Designing a Nanobody Against a DsrE Family Protein

A lysine on a β-strand, two residues from a tyrosine, marks the site where a nanobody is placed on this target, a DsrE family protein from a Nitrospirota bacterium. All structures and binding changes here come from computer modelling of the interface, not from measurement.

Target: MAAYLILISSAPDTKNFNRVFYTAGSLREDKNDVSLFFIQDGVRAAIDSDWPTKRELDKLINSGVKCYALDEDLRLRGFEKSILLSEIIPAGYNELVELMAAEGVSTLGAF

Starting nanobody: QVQLQESGGGLVQAGGSLRLSCAASGTILFGRNAGWYRQAPGKERELVAGITYNGKTNYADSVKGRFTISRDNAKNTVYLQMNSLKPEDTAVYYCAVEKSPYSSRPLDTLYWGQGTQVTVSS

Predicted structure:
């Protein structure tokens, strides 16, 4: 069992965003520990529950995938007062660094 | 080095309340599940209450409706509010926190506090 942290910078329902379901789903089928960290435009996933592939994210969360969104990017996009989805935890840069620096984790990008 | 420091225990009369605190140092709570366990003399240590990294809670049947677990990631602290205390709640209470935000292996996955005594008199 290995640990993967997947950084997601593209908005929901984009091609790159939707590719995360293949990668994360496959890693979970192999019993790996998987976390998703939304940055840049990806933080929109923490706000809006009304996008076509949201149920694919819900499947990952129900399988044990942890989800985070960068609070700086939420603030920069005017979402600091928005109610976040309860499944997605806001986190700062310090928390992101802690997650990336943890022993035994591989960080994956390009989503 | 990781340290979990429990506080808030003591002697209380039946029907009373106590609030336990668990302050973490040398590690952060963020991303980690945490819980409170207890061990009475001559008994095995048992889970009292758990709280996930994102705040979902679970409780032993014996404490449901009386105890409330909570967390404050900014203060790096886990709490246990214990109301309507009964003599059978008498035990040493231990805080536990996952060692990693990514591991779930049972035997080496938790840090433990030193424990705080809770004694409930009739």
């Amino acid at each position: 069992m290995a640990a993967y942290l997947i950084l997601i910078s593209s908005a929901p329902d984009t091609k790159n965003f939707n590719r995360v379901f293949y990668t994360a789903g496959s890693l979970r089928e192999d019993k790996n520990d998987v976390s998703l960290f939304f940055i840049q435009d990806g933080v929109r996933a923490a706000i809006d529950s009304d996008w076509p592939t949201k149920r694919e994210l819900d499947k990952l969360i129900n399988s044990g995938v942890k989800c985070y969104a960068l609070d700086e990017d939420l603030r920069l996009r005017g979402f600091e007062k928005s109610i976040l989805l309860s499944e997605i935890i806001p986190a700062g840069y310090n928390e992101l660094v802690e997650l990336m620096a943890a022993e035994g984790v591989s960080t994956l990008g390009a989503f | 080095q990781v340290q979990l420091q429990e506080s808030g225990g003591g002697l209380v009369q039946a029907g009373g309340s106590l609030r336990l605190s668990c302050a973490a140092s040398g590690t952060i709570l963020f991303g980690r599940n945490a819980g409170w366990y207890r061990q009475a003399p001559g008994k095995e240590r048992e889970l009292v209450a758990g709280i996930t990294y994102n705040g979902k809670t679970n409780y032993a049947d014996s404490v449901k409706g009386r105890f409330t677990i909570s967390r404050d990631n900014a203060k790096n602290t886990v709490y246990l509010q214990m109301n309507s205390l009964k003599p059978e709640d008498t035990a040493v209470y231990y805080c536990a926190v996952e060692k990693s935000p990514y591991s779930s292996r049972p035997l080496d996955t938790l840090y433990w506090g030193q424990g705080t005594q809770v004694t409930v008199s009739s």

Residues are numbered sequentially along each chain, not by an antibody scheme. Mutations are always in the binder, and each trial modifies the baseline, the best design so far.

Trial 1. The mutations are I to V at position 28, G to N at 31 and E to P at 98. In CDR1, I28 touches target E98 and the G31 backbone hydrogen-bonds to target K66, which the binder's E98 in CDR3 grazes. Do they undermine what the baseline does well? Prediction: yes, severely. No reliable pose emerges. Proline may distort the base of CDR3, but no mutation is tested alone.

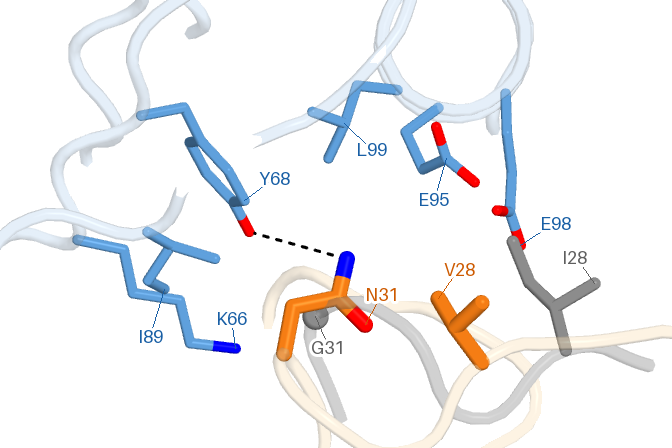
Positions 28 and 31 (I to V, G to N) near target K66, Y68 and E98, with old side chains gray, new ones orange and target residues blue. Here and below, any dashes link polar atoms that lie close in one sampled model; the text goes by what most predictions agree on, which may be fewer bonds.

Trial 2. Y to F at position 102 alters a CDR3 residue that rests against target A3, D33, L99, A102 and V105 and hydrogen-bonds to the L99 backbone. Is this an improvement? Prediction: no, it is on par, and the baseline stays. F102 loses that bond but keeps the nonpolar contacts, suggesting that the ring matters more than its hydroxyl.

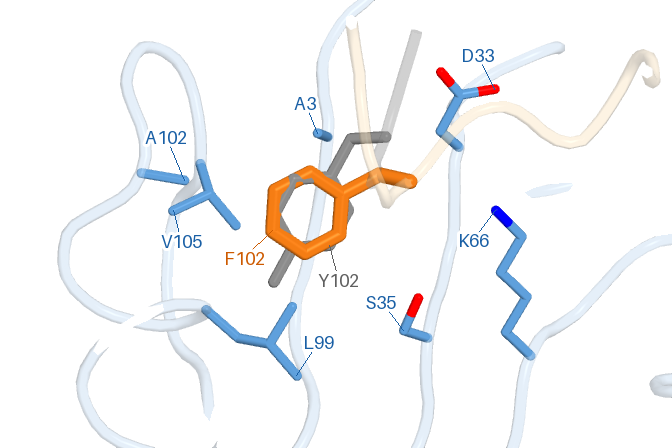
Y to F at 102, with target A3, L99 and V105.

Trial 3. In CDR2, Y to L at position 53 accompanies N to S at 54. Y53 lies against target K66, Y68 and I89, and N54 against I89. Is this a gain-of-binding variant? Prediction: no, it loses heavily. The model cannot place it confidently, perhaps because smaller side chains cover too little of this patch.

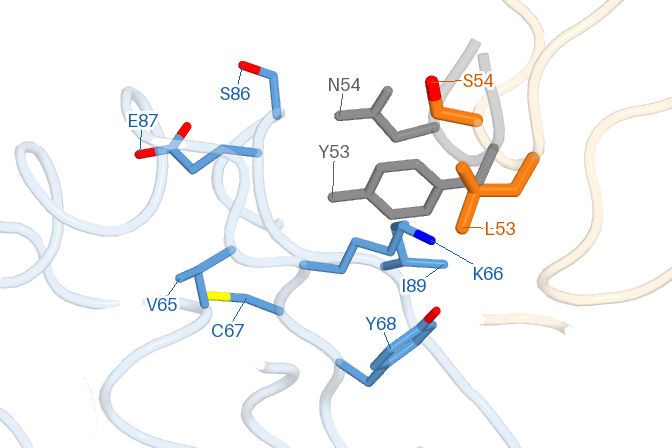
Y to L at 53 and N to S at 54, with target K66, Y68 and I89.

Trial 4. I to T at position 28, N to Y at 54 and S to I at 103 replace residues that contact target E98, I89 and D33, respectively. Is the variant stronger or weaker? Prediction: stronger, and it becomes the baseline. The pose shifts. T28 makes no lasting contact, Y54 spreads over target S86, E87 and I89, and I103 meets R28, D33, G64 and V65. Binder E98 now forms a salt bridge with target K66. Broader packing plausibly helps, though the credit cannot be divided.

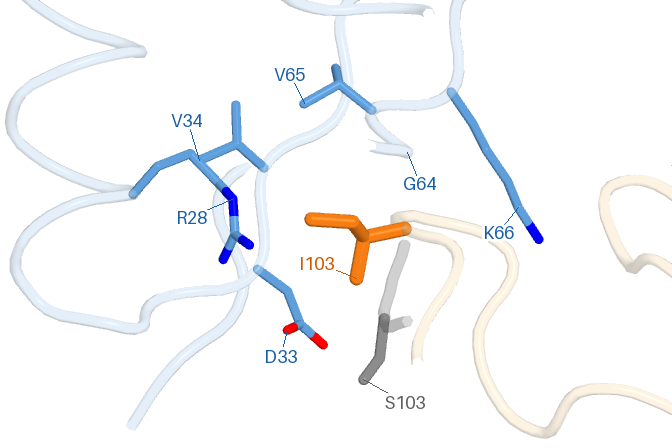
S to I at 103, with target R28, D33 and V65, the old binder overlaid on the new pose.

Trial 5. E to Q at position 98 changes the binder's salt-bridge partner for target K66. Does it undermine the baseline? Prediction: yes, severely. Q98 still hydrogen-bonds to K66, but binder residues 100 to 102 lose backbone bonds to target K66 and Y68, while gaining just one. Since the two side chains are similar in size, the negative charge appears to be what holds CDR3 in register.

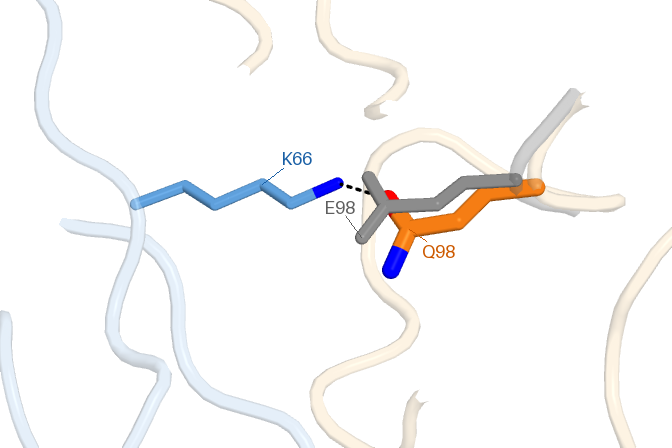
E to Q at 98, with target K66.

Trial 6. The mutations are Y to V at position 53, I to E at 103 and R to N at 105. Y53 contacts target K66, E87 and I89, I103 sits by D33, and R105 forms a salt bridge with D33. Is this an improvement? Prediction: no, a large step backward. In a shifted pose, V53 keeps only I89, N105 disengages and E103 brings negative charge close to D33. Each could contribute.

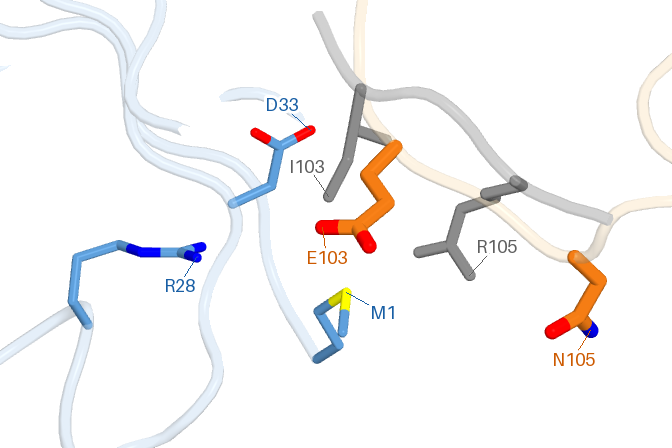
I to E at 103 and R to N at 105, with target R28 and D33, the old binder overlaid on the new pose.

Trial 7. L to P at position 110 changes a CDR3 residue with no persistent target contact. Should it count as a gain of binding? Prediction: yes, and it is carried forward. P110 also stays clear of the target, so contacts do not explain the gain. Proline may stiffen the loop in a useful shape.

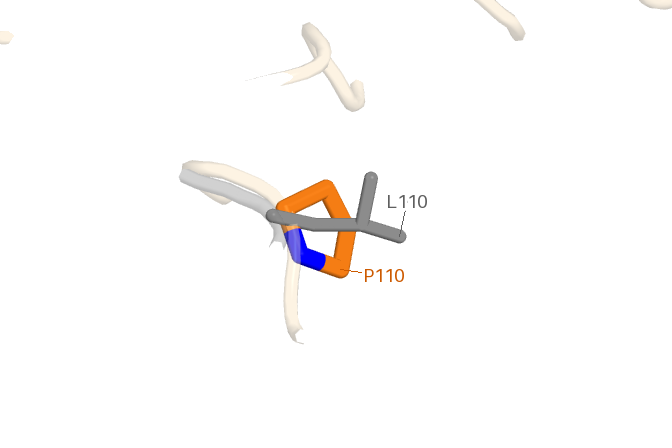
L to P at 110, with no target residue close enough to draw.

Trial 8. Y to K at position 54 comes with P to W at 101. Y54 covers target S86 and E87, while P101 touches target L99 and bonds through its backbone to Y68. Stronger or weaker? Prediction: much weaker, with no dependable pose. Losing either the ring at 54 or proline's compact shape could be responsible.

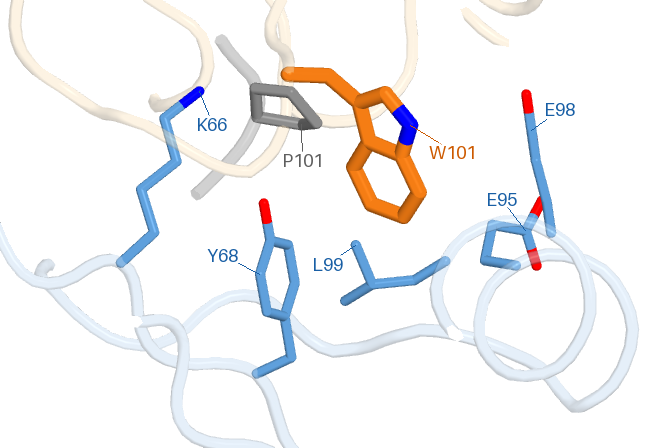
P to W at 101, with target K66, Y68 and L99.

Trial 9. P to E at position 101 alone replaces the residue beside target Y68 and L99. Does it undermine the baseline? Prediction: yes, badly. No convincing complex forms. Proline probably both shapes the loop and suits this nonpolar spot, and a flexible, charged side chain does neither.

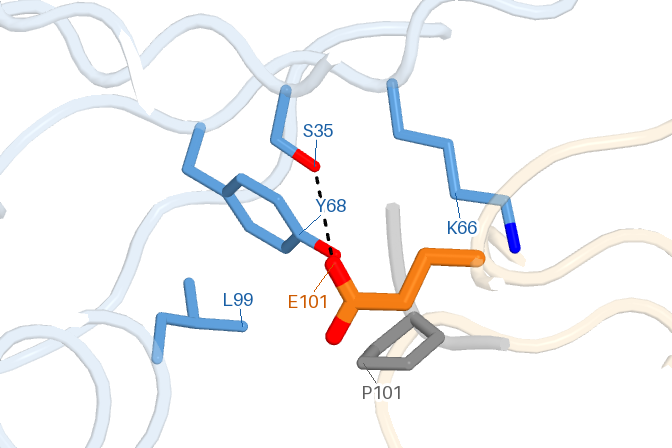
P to E at 101, with target Y68 and L99.

Trial 10. G to I at position 31 joins N to Q at 33. The G31 backbone bonds to target K66, which binder N33 only brushes. Is this an improvement? Prediction: no, a large setback. I31 keeps the bond and reaches target Y68, and Q33 stays marginal, but binder F30 loses target Y68 and A91. The branched isoleucine may crowd its neighbour.

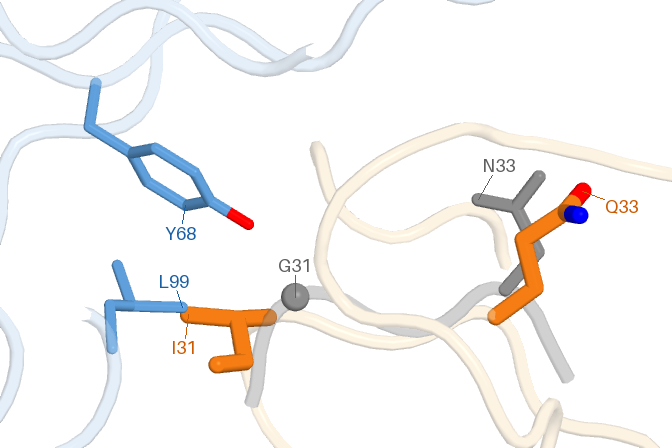
G to I at 31 and N to Q at 33, with target Y68 and L99.

Trial 11. The mutations are G to L at position 31, I to Q at 103 and S to K at 104. G31 bonds to target K66, I103 contacts R28, D33, G64 and V65, and S104 pairs backbone to backbone with G64. Does the variant gain binding? Prediction: no, it loses a great deal. Without a trustworthy pose, the cause remains open.

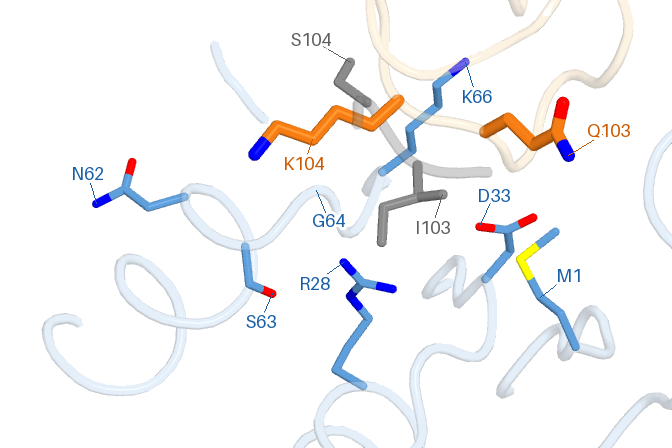
I to Q at 103 and S to K at 104, with target D33 and G64.

Trial 12. Y to K at position 53 and P to Y at 101 replace residues touching target K66, E87 and I89, and target Y68 and L99, respectively. Stronger or weaker? Prediction: far weaker, with no settled pose. Losing the proline could suffice, as in trial 9, and K53 might also repel target K66.

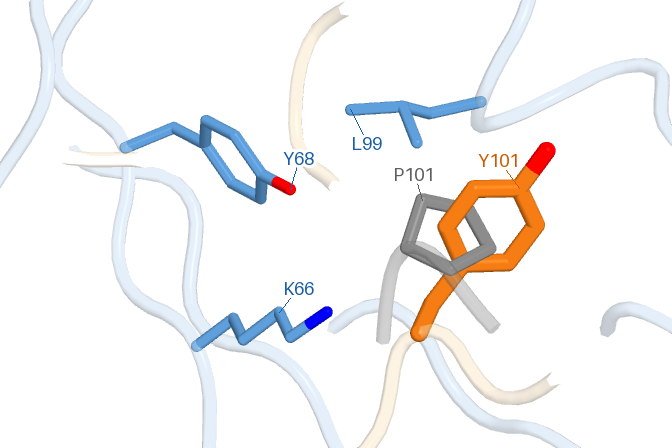
P to Y at 101, with target Y68 and L99, the variant overlaid on the earlier pose.

Trial 13. The mutations are Y to L at position 54, I to S at 103 and R to N at 105. Y54 covers target S86 and E87, while I103 and R105 both engage target D33. Do they undermine the baseline? Prediction: yes, greatly. L54 touches E87 and I89, but S103 only skims the target and N105 lets go. Lost packing and the missing salt bridge are likely causes.

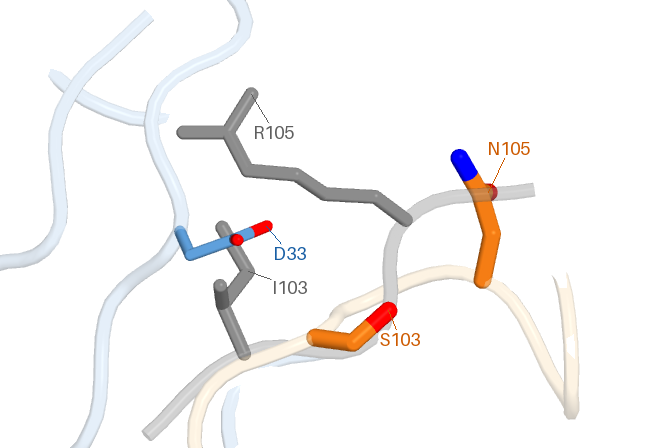
I to S at 103 and R to N at 105, with target D33, the old binder overlaid on the new pose.

Trial 14. R to M at position 105 changes a residue that pairs with target D33, bonds to the K31 backbone and lies near the like-charged R28. Is it an improvement? Prediction: no, a step backward. M105 merely grazes R28. The polar bonds apparently outweigh any repulsion from that arginine.

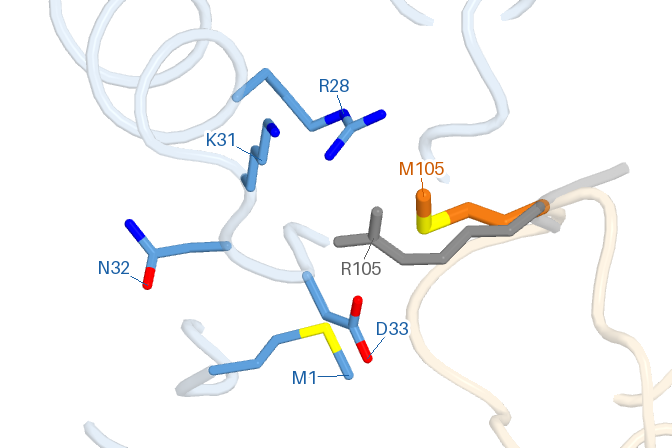
R to M at 105, with target R28, K31 and D33.

Trial 15. F to L at position 30 accompanies Y to F at 54. F30 lies against target Y68, I89, A91 and E95, and Y54 against S86 and E87. Is this a gain-of-binding variant? Prediction: yes, and both mutations enter the baseline. L30 gives up Y68, F54 keeps its partners, and binder Y53 adds packing against target E87. The hydroxyl at 54 seems dispensable, but these small changes do not clearly explain the gain.

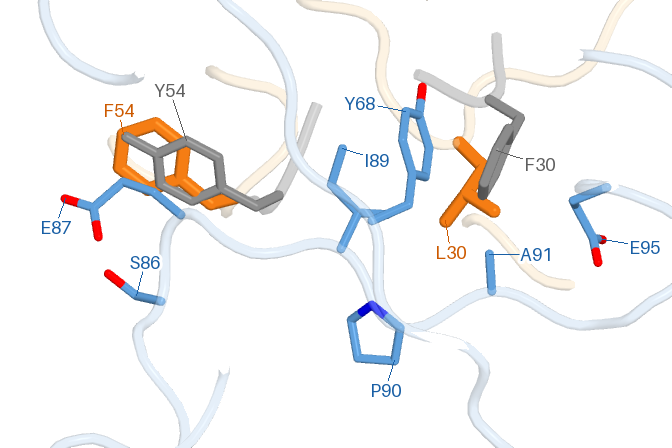
F to L at 30 and Y to F at 54, with target Y68, E87 and I89.

Trial 16. The mutations are F to Y at position 54, P to H at 101 and I to E at 103, whose current partners include target E87, L99 and D33, respectively. Stronger or weaker? Prediction: much weaker, with no credible pose. Earlier baselines carry Y54, so suspicion falls on the lost proline and the acid near target D33.

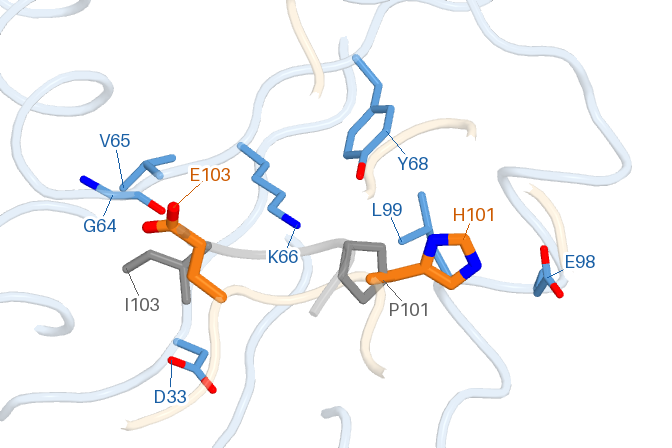
P to H at 101 and I to E at 103, with target D33, Y68 and L99.

Trial 17. L to F at position 30 comes with G to N at 31. L30 touches target I89, A91 and E95, and G31 bonds to K66. Do they undermine the baseline? Prediction: no, they build on it and are kept. F30 contacts I89 and E95. N31 retains the backbone bond, packs against target Y68 and I89, and hydrogen-bonds to Y68. That added bond plausibly helps, and N31 alone now seems an unlikely explanation for trial 1.

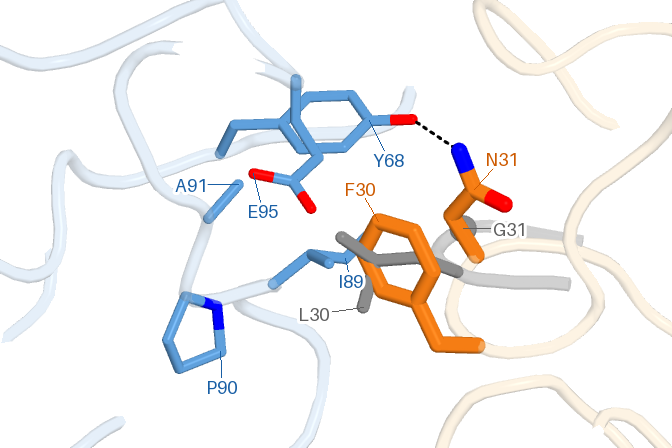
L to F at 30 and G to N at 31, with target Y68, I89 and E95.

Trial 18. F to R at position 30 and N to V at 31 replace the pair covering target Y68, I89 and E95. Is this an improvement? Prediction: no, a large step backward. R30 gains a salt bridge to E95 and a bond to the target's P90 backbone but leaves I89, while V31 loses the hydrogen bond to Y68. The new polar contacts apparently cannot repay these losses.

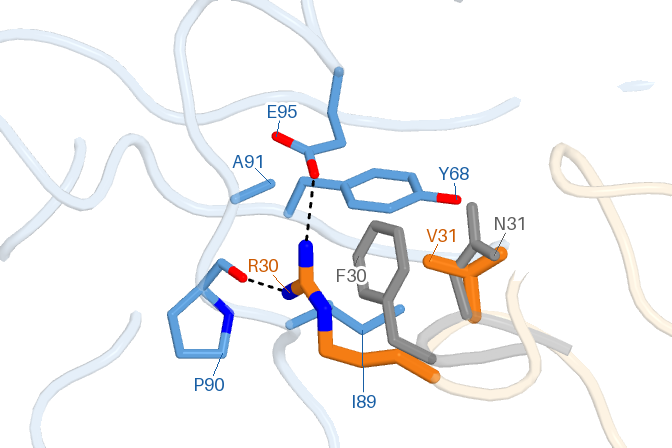
F to R at 30 and N to V at 31, with target Y68, P90 and E95.

Trial 19. I to Q at position 103 changes the residue against target R28, D33, G64 and V65. Does it gain binding? Prediction: no, it is neutral, and the baseline stays. Q103 trades the R28 contact for a hydrogen bond to the target's V34 backbone. A sizeable uncharged residue seems sufficient, which points to the other two mutations in trial 11.

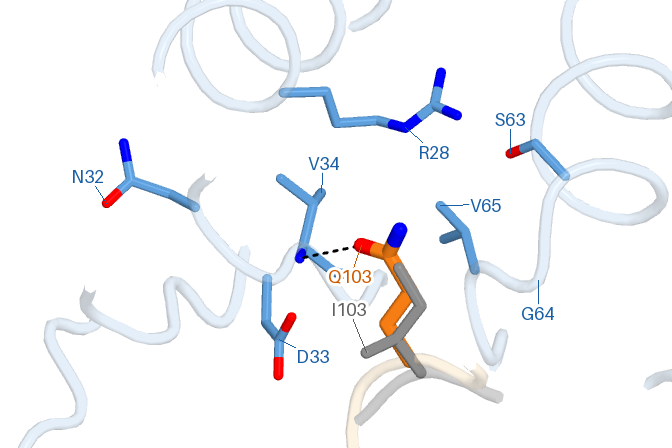
I to Q at 103, with target R28, D33 and V34.

The best design comes from trial 17. It carries T28, N31, F54, I103 and P110, has a confidently modelled interface, and is predicted to bind far better than the start.

Final nanobody: QVQLQESGGGLVQAGGSLRLSCAASGTTLFNRNAGWYRQAPGKERELVAGITYFGKTNYADSVKGRFTISRDNAKNTVYLQMNSLKPEDTAVYYCAVEKSPYISRPLDTPYWGQGTQVTVSS

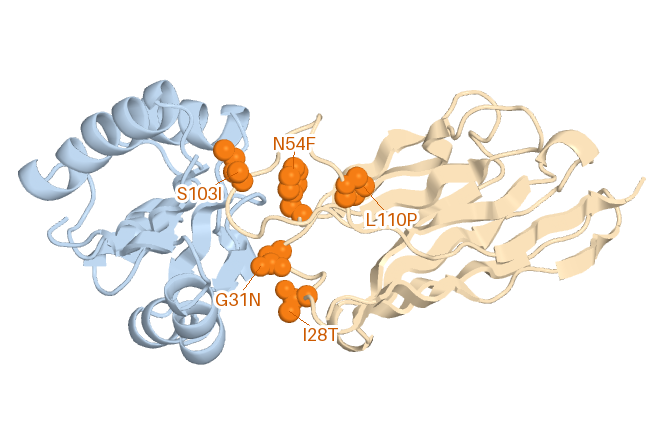
The final complex, with the target pale blue, the binder pale orange and side chains that differ from the start as orange spheres.

The predictions favor a binder organized around target K66, with E98 supplying a salt bridge and backbone groups at 31, 100 and 102 supplying hydrogen bonds. In CDR3, they favor proline at 101, an aromatic ring at 102 against target L99 and V105, isoleucine or glutamine at 103, arginine at 105 for target D33, and proline at 110, away from the interface. Around target Y68, E87 and I89, they favor a hydrophobic residue at 30, asparagine at 31 and aromatic rings at 53 and 54.

They disfavor removing the charge at 98 or 105 and replacing P101. On weaker evidence, from combined mutations only, they also disfavor an acid at 103, arginine at 30, aliphatic side chains at 31 and nonaromatic residues at 53.